A binder for this site has to cover a helix whose chemistry changes along its length, from exposed hydrocarbon at one end to a mix of acids and bases that runs on into a charged loop. The target is an NTP pyrophosphohydrolase MazG-like domain-containing protein from Chloroflexota.

Target sequence: MNQQHSPLTFDEFQTWFRHYDDVRGLTDDPPLAVLARLVEEVGEIARHVLRLEGEKPLDETAREAERAALALELADAFIFLTKLANIYAIEWTPTIHAAMQKAEHRFDVEDGRREAQRRRSARTHRRAKGE

Starting minibinder, 88 residues: MSKKEKKQKEEWADELEDKYILRQKHRELKAALQGNVAFLEKMIANTDSPQTIKAAEKGIKVNKDVIAEVDDNIAATNARIAELKALL

The binder meets the site with two helices. Every structure and binding outcome here is a computational prediction, not a measurement. Each candidate is made from the baseline, the best design so far, and residues belong to the binder unless identified as the target's.

The first candidate has tyrosine in place of Glu10, valine in place of Thr52, arginine in place of Lys58 and lysine in place of Arg80. Predicted binding improves, and all four enter the baseline. On the second helix, Val52 keeps threonine's contacts with target Leu32 and Ala33 and adds target Pro30, so trading a hydroxyl for a methyl plausibly suits this nonpolar patch. Arg58 preserves a salt bridge to target Glu40, while positions 10 and 80 make little or no contact. No single mutation can take the credit.

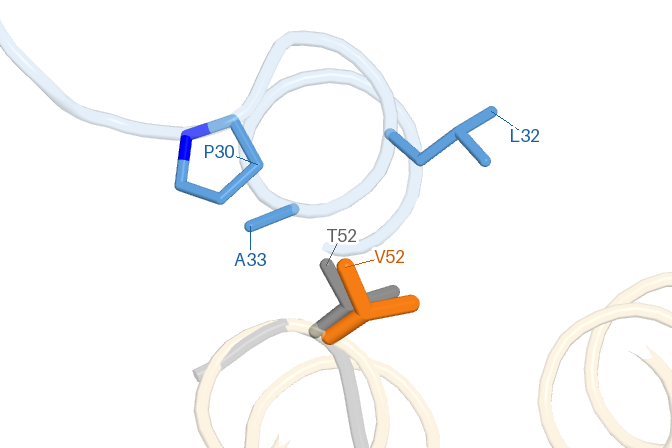
Valine (orange) in place of Thr52 (gray), beside target Pro30, Leu32 and Ala33 (blue). Dashes in these pictures mark polar contacts in a single prediction; the text goes by what most predictions agree on, which may be fewer bonds.

With methionine in place of Asp65, leucine in place of Glu69, isoleucine in place of Thr77 and glutamate in place of Lys80, predicted affinity moves sharply downward, and the baseline stands. Glu69 normally pairs with target Arg47 and Arg51, and Thr77 hydrogen-bonds to target Glu55. Hydrocarbon side chains can do neither job, a likely cause of the drop, though the candidate cannot be placed reliably enough to read its contacts.

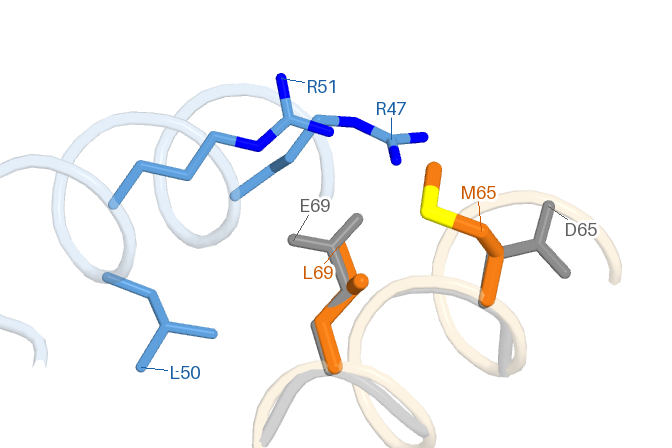
Leucine in place of Glu69 and methionine in place of Asp65, overlaid on the earlier pose near target Arg47, Leu50 and Arg51.

If the binder acquires arginine in place of Phe39, lysine in place of Ser49 and glutamine in place of both Val52 and Arg58, the complex is expected to be much less stable. No dependable binding geometry emerges, and the set is dropped. Phe39 ordinarily rests on target Leu35 and Val39, so the candidate probably suffers from turning two nonpolar contacts polar while also giving up the Arg58 salt bridge.

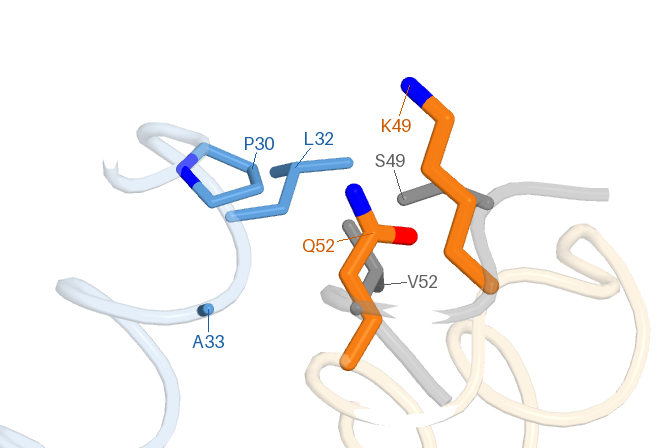
Glutamine in place of Val52 and lysine in place of Ser49, with target Pro30, Leu32 and Ala33.

Asparagine in place of Thr77 leaves predicted binding about where it was, so the baseline keeps threonine. Both small polar side chains hydrogen-bond to target Glu55, which suggests that an amide can stand in for a hydroxyl here. Elsewhere, His26 loses contact with target Leu50 at no evident net cost.

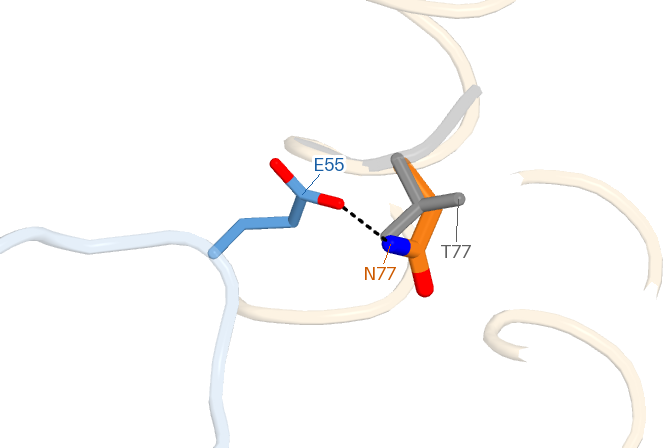
Asparagine in place of Thr77 near target Glu55, with the old binder overlaid on the new pose.

Modelled binding deteriorates badly with glycine in place of Lys19, isoleucine in place of Met43, aspartate in place of Ala55 and tyrosine in place of Arg58, and none is kept. The new contacts are uncertain, but the mutations remove the positive partners of target Glu55 and Glu40. They may also spoil the fit where Met43 covers target Leu32, Leu35 and Ala36, and where little Ala55 meets target Ala33 and Arg37.

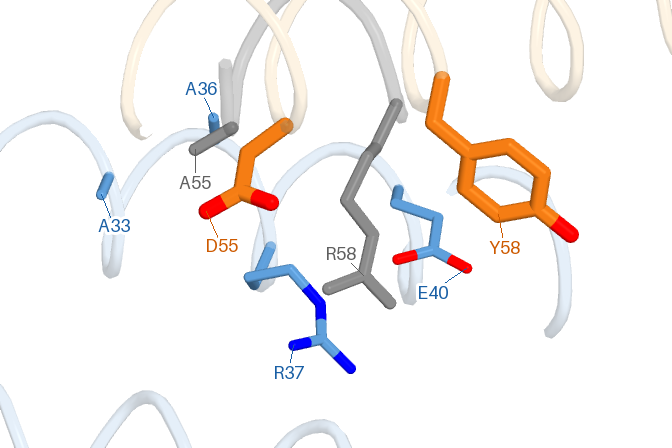
Aspartate in place of Ala55 and tyrosine in place of Arg58, with target Ala33, Ala36, Arg37 and Glu40.

Under a lone mutation, proline in place of Asn63, computed affinity falls steeply, and asparagine stays. From the middle of the second helix, Asn63 hydrogen-bonds to the backbone of target Val39. Proline cannot donate that bond and also tends to kink helices. Without a trustworthy model of the complex, either effect could be responsible.

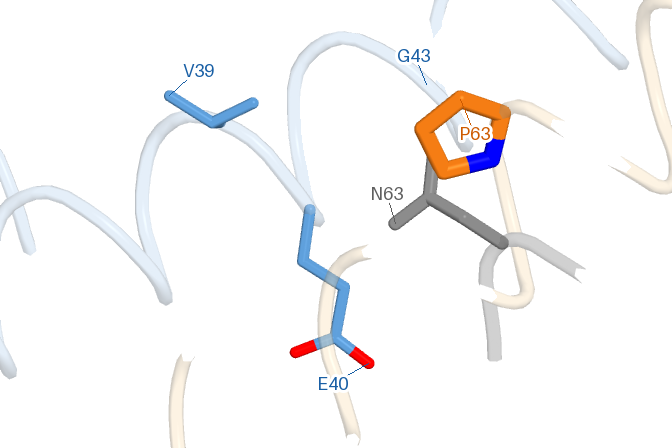
Proline in place of Asn63, with target Val39, Glu40 and Gly43.

Given phenylalanine in place of His26, aspartate in place of Ala76 and arginine in place of Lys80, the complex is predicted to be about as stable as before. Phe26 keeps the contact with target Leu50 and reaches target Gly54, Asp76 gains a salt bridge to target Lys56, and position 80 loses a marginal contact. The added interactions bring no clear benefit, and the baseline is unchanged.

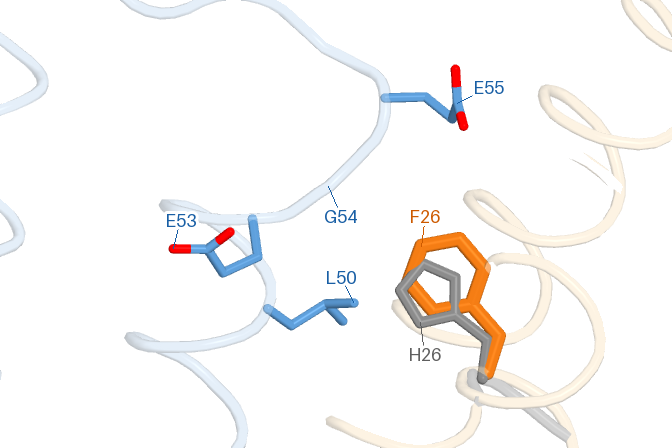
Phenylalanine in place of His26 near target Leu50, Glu53, Gly54 and Glu55, with the old binder overlaid on the new pose.

Putting lysine in place of Leu33, methionine in place of Phe39 and alanine in place of Val66 shifts predicted binding strongly for the worse. The candidate has no well-defined placement and is discarded. Val66 normally lies against target Ala46 and Arg47, where alanine may leave a gap. Losing the aromatic ring at position 39, or bringing a charge close to target Gly43 and Ala46, could also contribute.

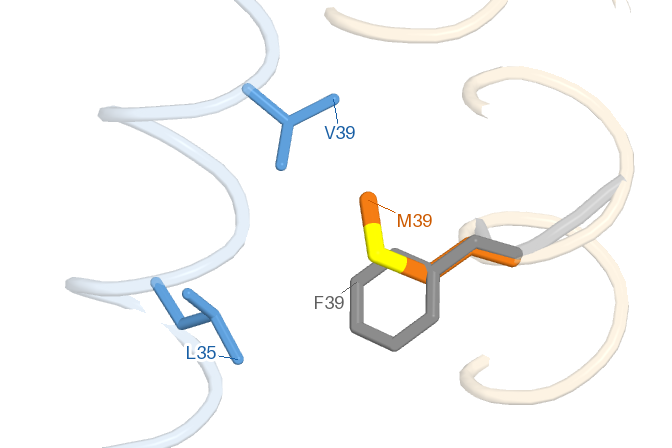
Methionine in place of Phe39, overlaid on the earlier pose beside target Leu35 and Val39.

With arginine in place of Lys25 and asparagine in place of both Lys42 and Thr77, modelled binding improves, and all three join the baseline. The contacts do not explain this. Positions 25 and 42, on the first helix, have no consistent target partner before or after, and Asn77 simply keeps the hydrogen bond to target Glu55, having made no clear difference by itself.

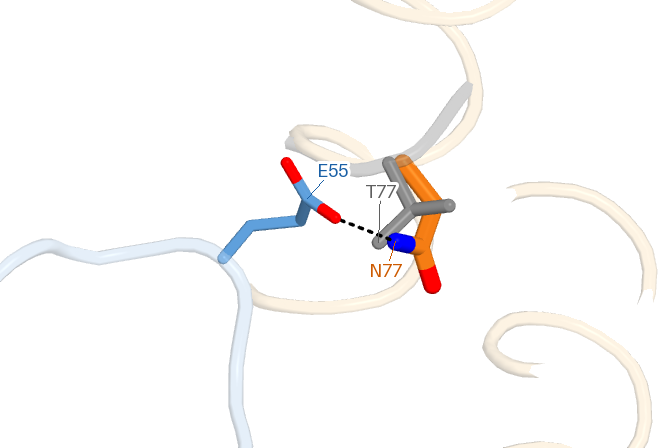
Asparagine in place of Thr77 beside target Glu55, with the previous binder superimposed on the new pose.

Predicted affinity moves far downward with phenylalanine in place of Leu40, lysine in place of Arg58, arginine in place of Gly59 and leucine in place of Val66, so the baseline holds. Crowding is a reasonable guess, although no reliable structure confirms it. Leu40 already touches target Ala36 and Val39, Gly59 lies close to target Glu40, and both grow larger, as does Val66.

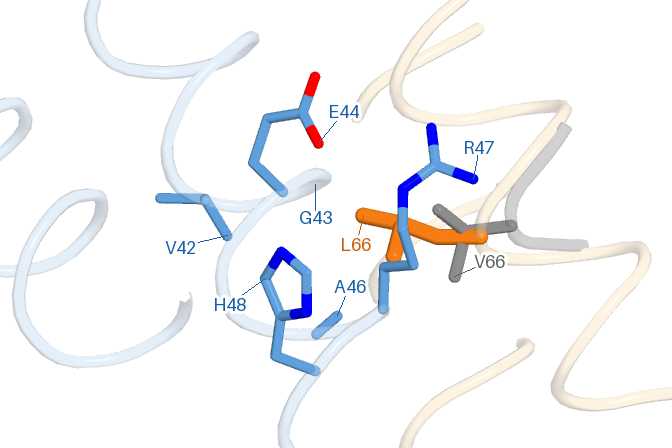
Leucine in place of Val66, overlaid on the earlier pose among target Val42, Gly43, Glu44, Ala46, Arg47 and His48.

If the binder takes glutamate in place of Tyr10 and threonine in place of both Val52 and Asn77, the complex is expected to be less stable. These returns to the starting residues are not adopted. Position 52 loses target Pro30, and position 10 loses a contact that tyrosine makes with target Glu131 in this baseline. Thr77 still bonds to target Glu55, and Gln51 gains a hydrogen bond to target Asp29. The lost packing may outweigh that gain, but the three effects cannot be separated.

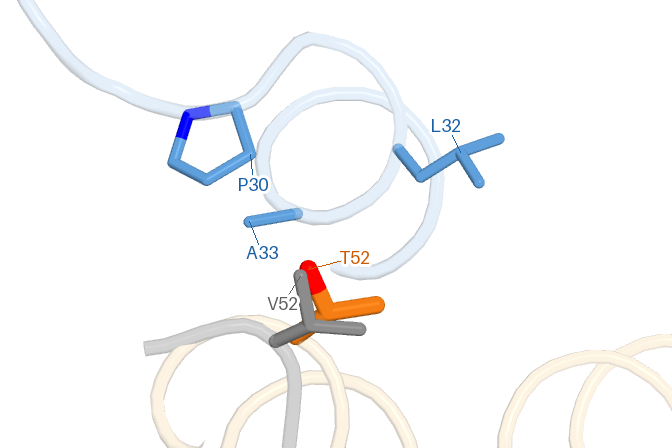
Threonine in place of Val52, with target Pro30, Leu32 and Ala33.

Methionine in place of Leu40 shifts computed binding unfavorably, and leucine remains. On the first helix, branched leucine touches both Ala36 and Val39 of the target, whereas methionine holds only the valine. The more flexible chain seems to fill this spot less well, and a new contact between Asp14 and target Arg127 does not make up the difference.

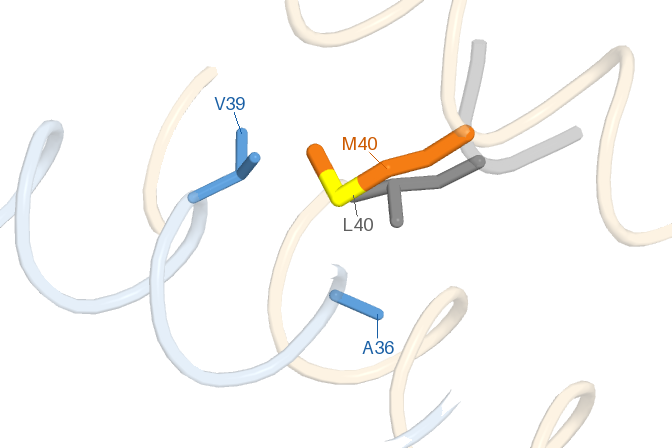
Methionine in place of Leu40, with target Ala36 and Val39.

With threonine in place of His26, predicted binding improves, giving a new baseline. Histidine leans on target Leu50, while the smaller threonine only grazes it. Contacts appear elsewhere, however: Leu22 and Asn73 meet target Gly54, and Asp72 forms a salt bridge with target Lys56. Removing the ring may let both helices settle against the target's loop, which would fit the lack of gain in the candidate carrying phenylalanine here.

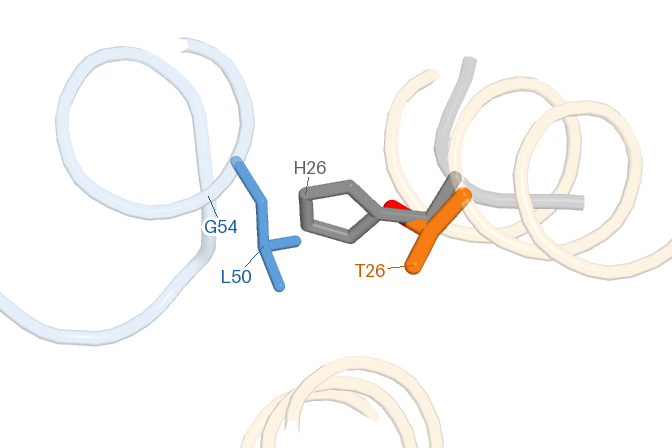
Threonine in place of His26, with target Leu50 and Gly54.

With leucine in place of Phe39, computed affinity hardly moves, and the baseline keeps phenylalanine. Leucine loses target Leu35 and only brushes target Val39, while Met43 slips off target Leu32. The thinner packing costs surprisingly little, suggesting that the ring itself is dispensable, at least when leucine replaces it.

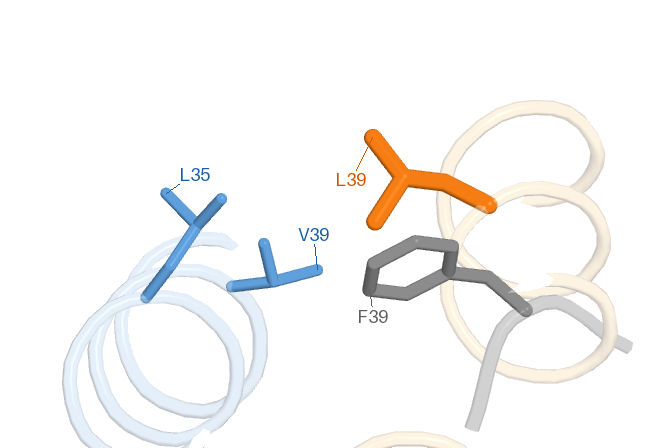
Leucine in place of Phe39, with target Leu35 and Val39.

Should the binder acquire isoleucine in place of Met43, leucine in place of Val66 and arginine in place of both Ala76 and Lys80, the modelled complex becomes far less stable. Its geometry is unresolved, and the set is rejected. Reshaping the side chains at 43 and 66 may upset their fit to the target helix, while Arg76 would bring bulk and positive charge near target Lys56. Ile43 and Leu66 each appear in another poor candidate, but never alone.

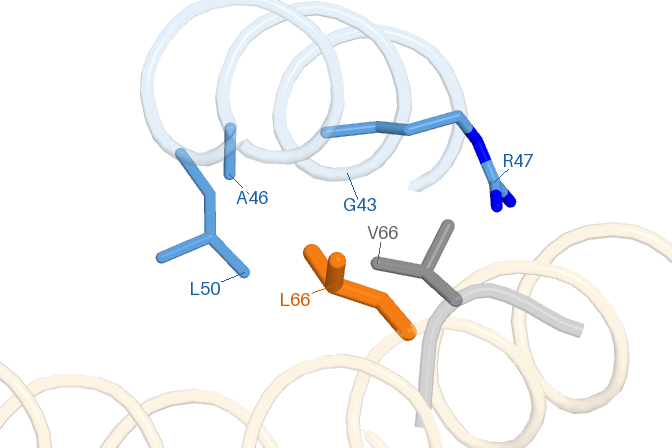
Leucine in place of Val66, with target Gly43, Ala46, Arg47 and Leu50.

Alanine in place of Leu22, aspartate in place of Asn36 and glutamate in place of Asp72 together shift predicted binding heavily for the worse, and none carries forward. Leu22 covers target Gly54 and Glu55, which alanine can scarcely reach, and Glu72 loses the salt bridge to target Lys56 despite keeping its charge. Asn73 and Ala76 also lose contacts with target Glu55, as does Leu29 with target Leu50, suggesting that this whole end loosens. Asp36 still meets target Val39, but a charge beside hydrocarbon may add a penalty.

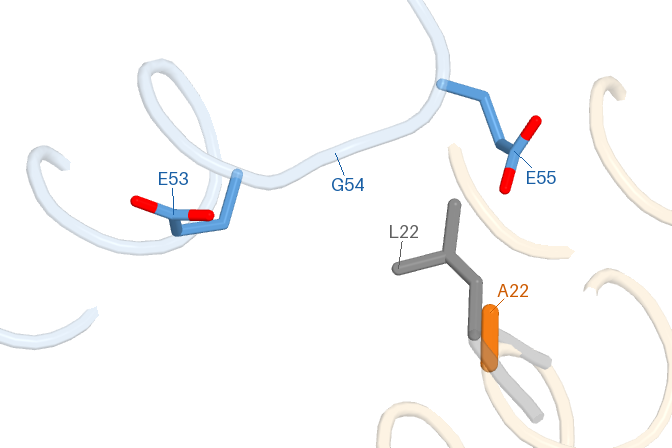
Alanine in place of Leu22, with target Glu53, Gly54 and Glu55.

Modelled binding deteriorates greatly with threonine in place of Leu22, isoleucine in place of Val52, glycine in place of Asn63 and glutamine in place of Asp65, so the baseline stays. Ile52 keeps valine's partners and Gln65 gains a hydrogen bond to target Arg47. But Thr22 largely lets go of the target's loop, Gly63 loses the bond to the backbone of target Val39, and Leu29, Met43 and Ala76 each shed packing. These losses probably dominate, perhaps compounded by glycine's tendency to weaken helices.

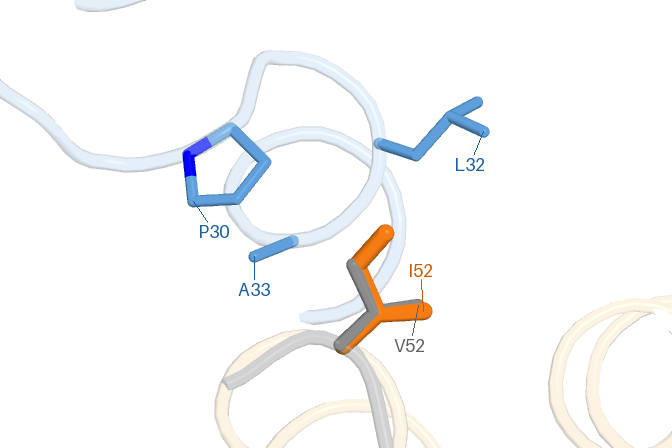
Isoleucine in place of Val52, with target Pro30, Leu32 and Ala33.

The best design overall is the baseline that took threonine in place of His26, and it is predicted to bind far better than the start, with a confidently modelled interface. Its new residues are Tyr10, Arg25, Thr26, Asn42, Val52, Arg58, Asn77 and Lys80.

Final sequence: MSKKEKKQKYEWADELEDKYILRQRTRELKAALQGNVAFLENMIANTDSPQVIKAAERGIKVNKDVIAEVDDNIAANNAKIAELKALL

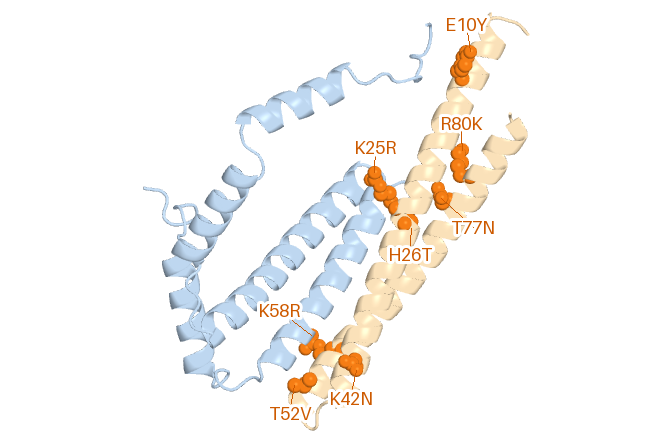
The final complex, with the target in pale blue, the binder in pale orange and side chains that differ from the start as orange spheres.

Against the target's nonpolar patch, from Pro30 to Val39, the predictions favor well-fitted hydrophobic side chains: Leu40, Met43, Val52, a small Ala55, and phenylalanine or leucine at 39. Along the middle of the target helix, they favor compact Val62 and Val66, with Asn63 bonding to the target backbone. Complementary charges flank these residues, Arg58 facing target Glu40 and Glu69 facing target Arg47 and Arg51.

At the target's loop, the favored arrangement is Leu22 for packing, a small threonine at 26, Asp72 opposite target Lys56, and Lys19, Asn73 and asparagine or threonine at 77 around target Glu55. The clearest things to avoid are proline at 63 and methionine at 40, each unfavorable alone. With less certainty about individual positions, the predictions also argue against removing salt bridges, putting charge on the nonpolar patch, shortening Leu22 and adding bulk where the helices already sit close.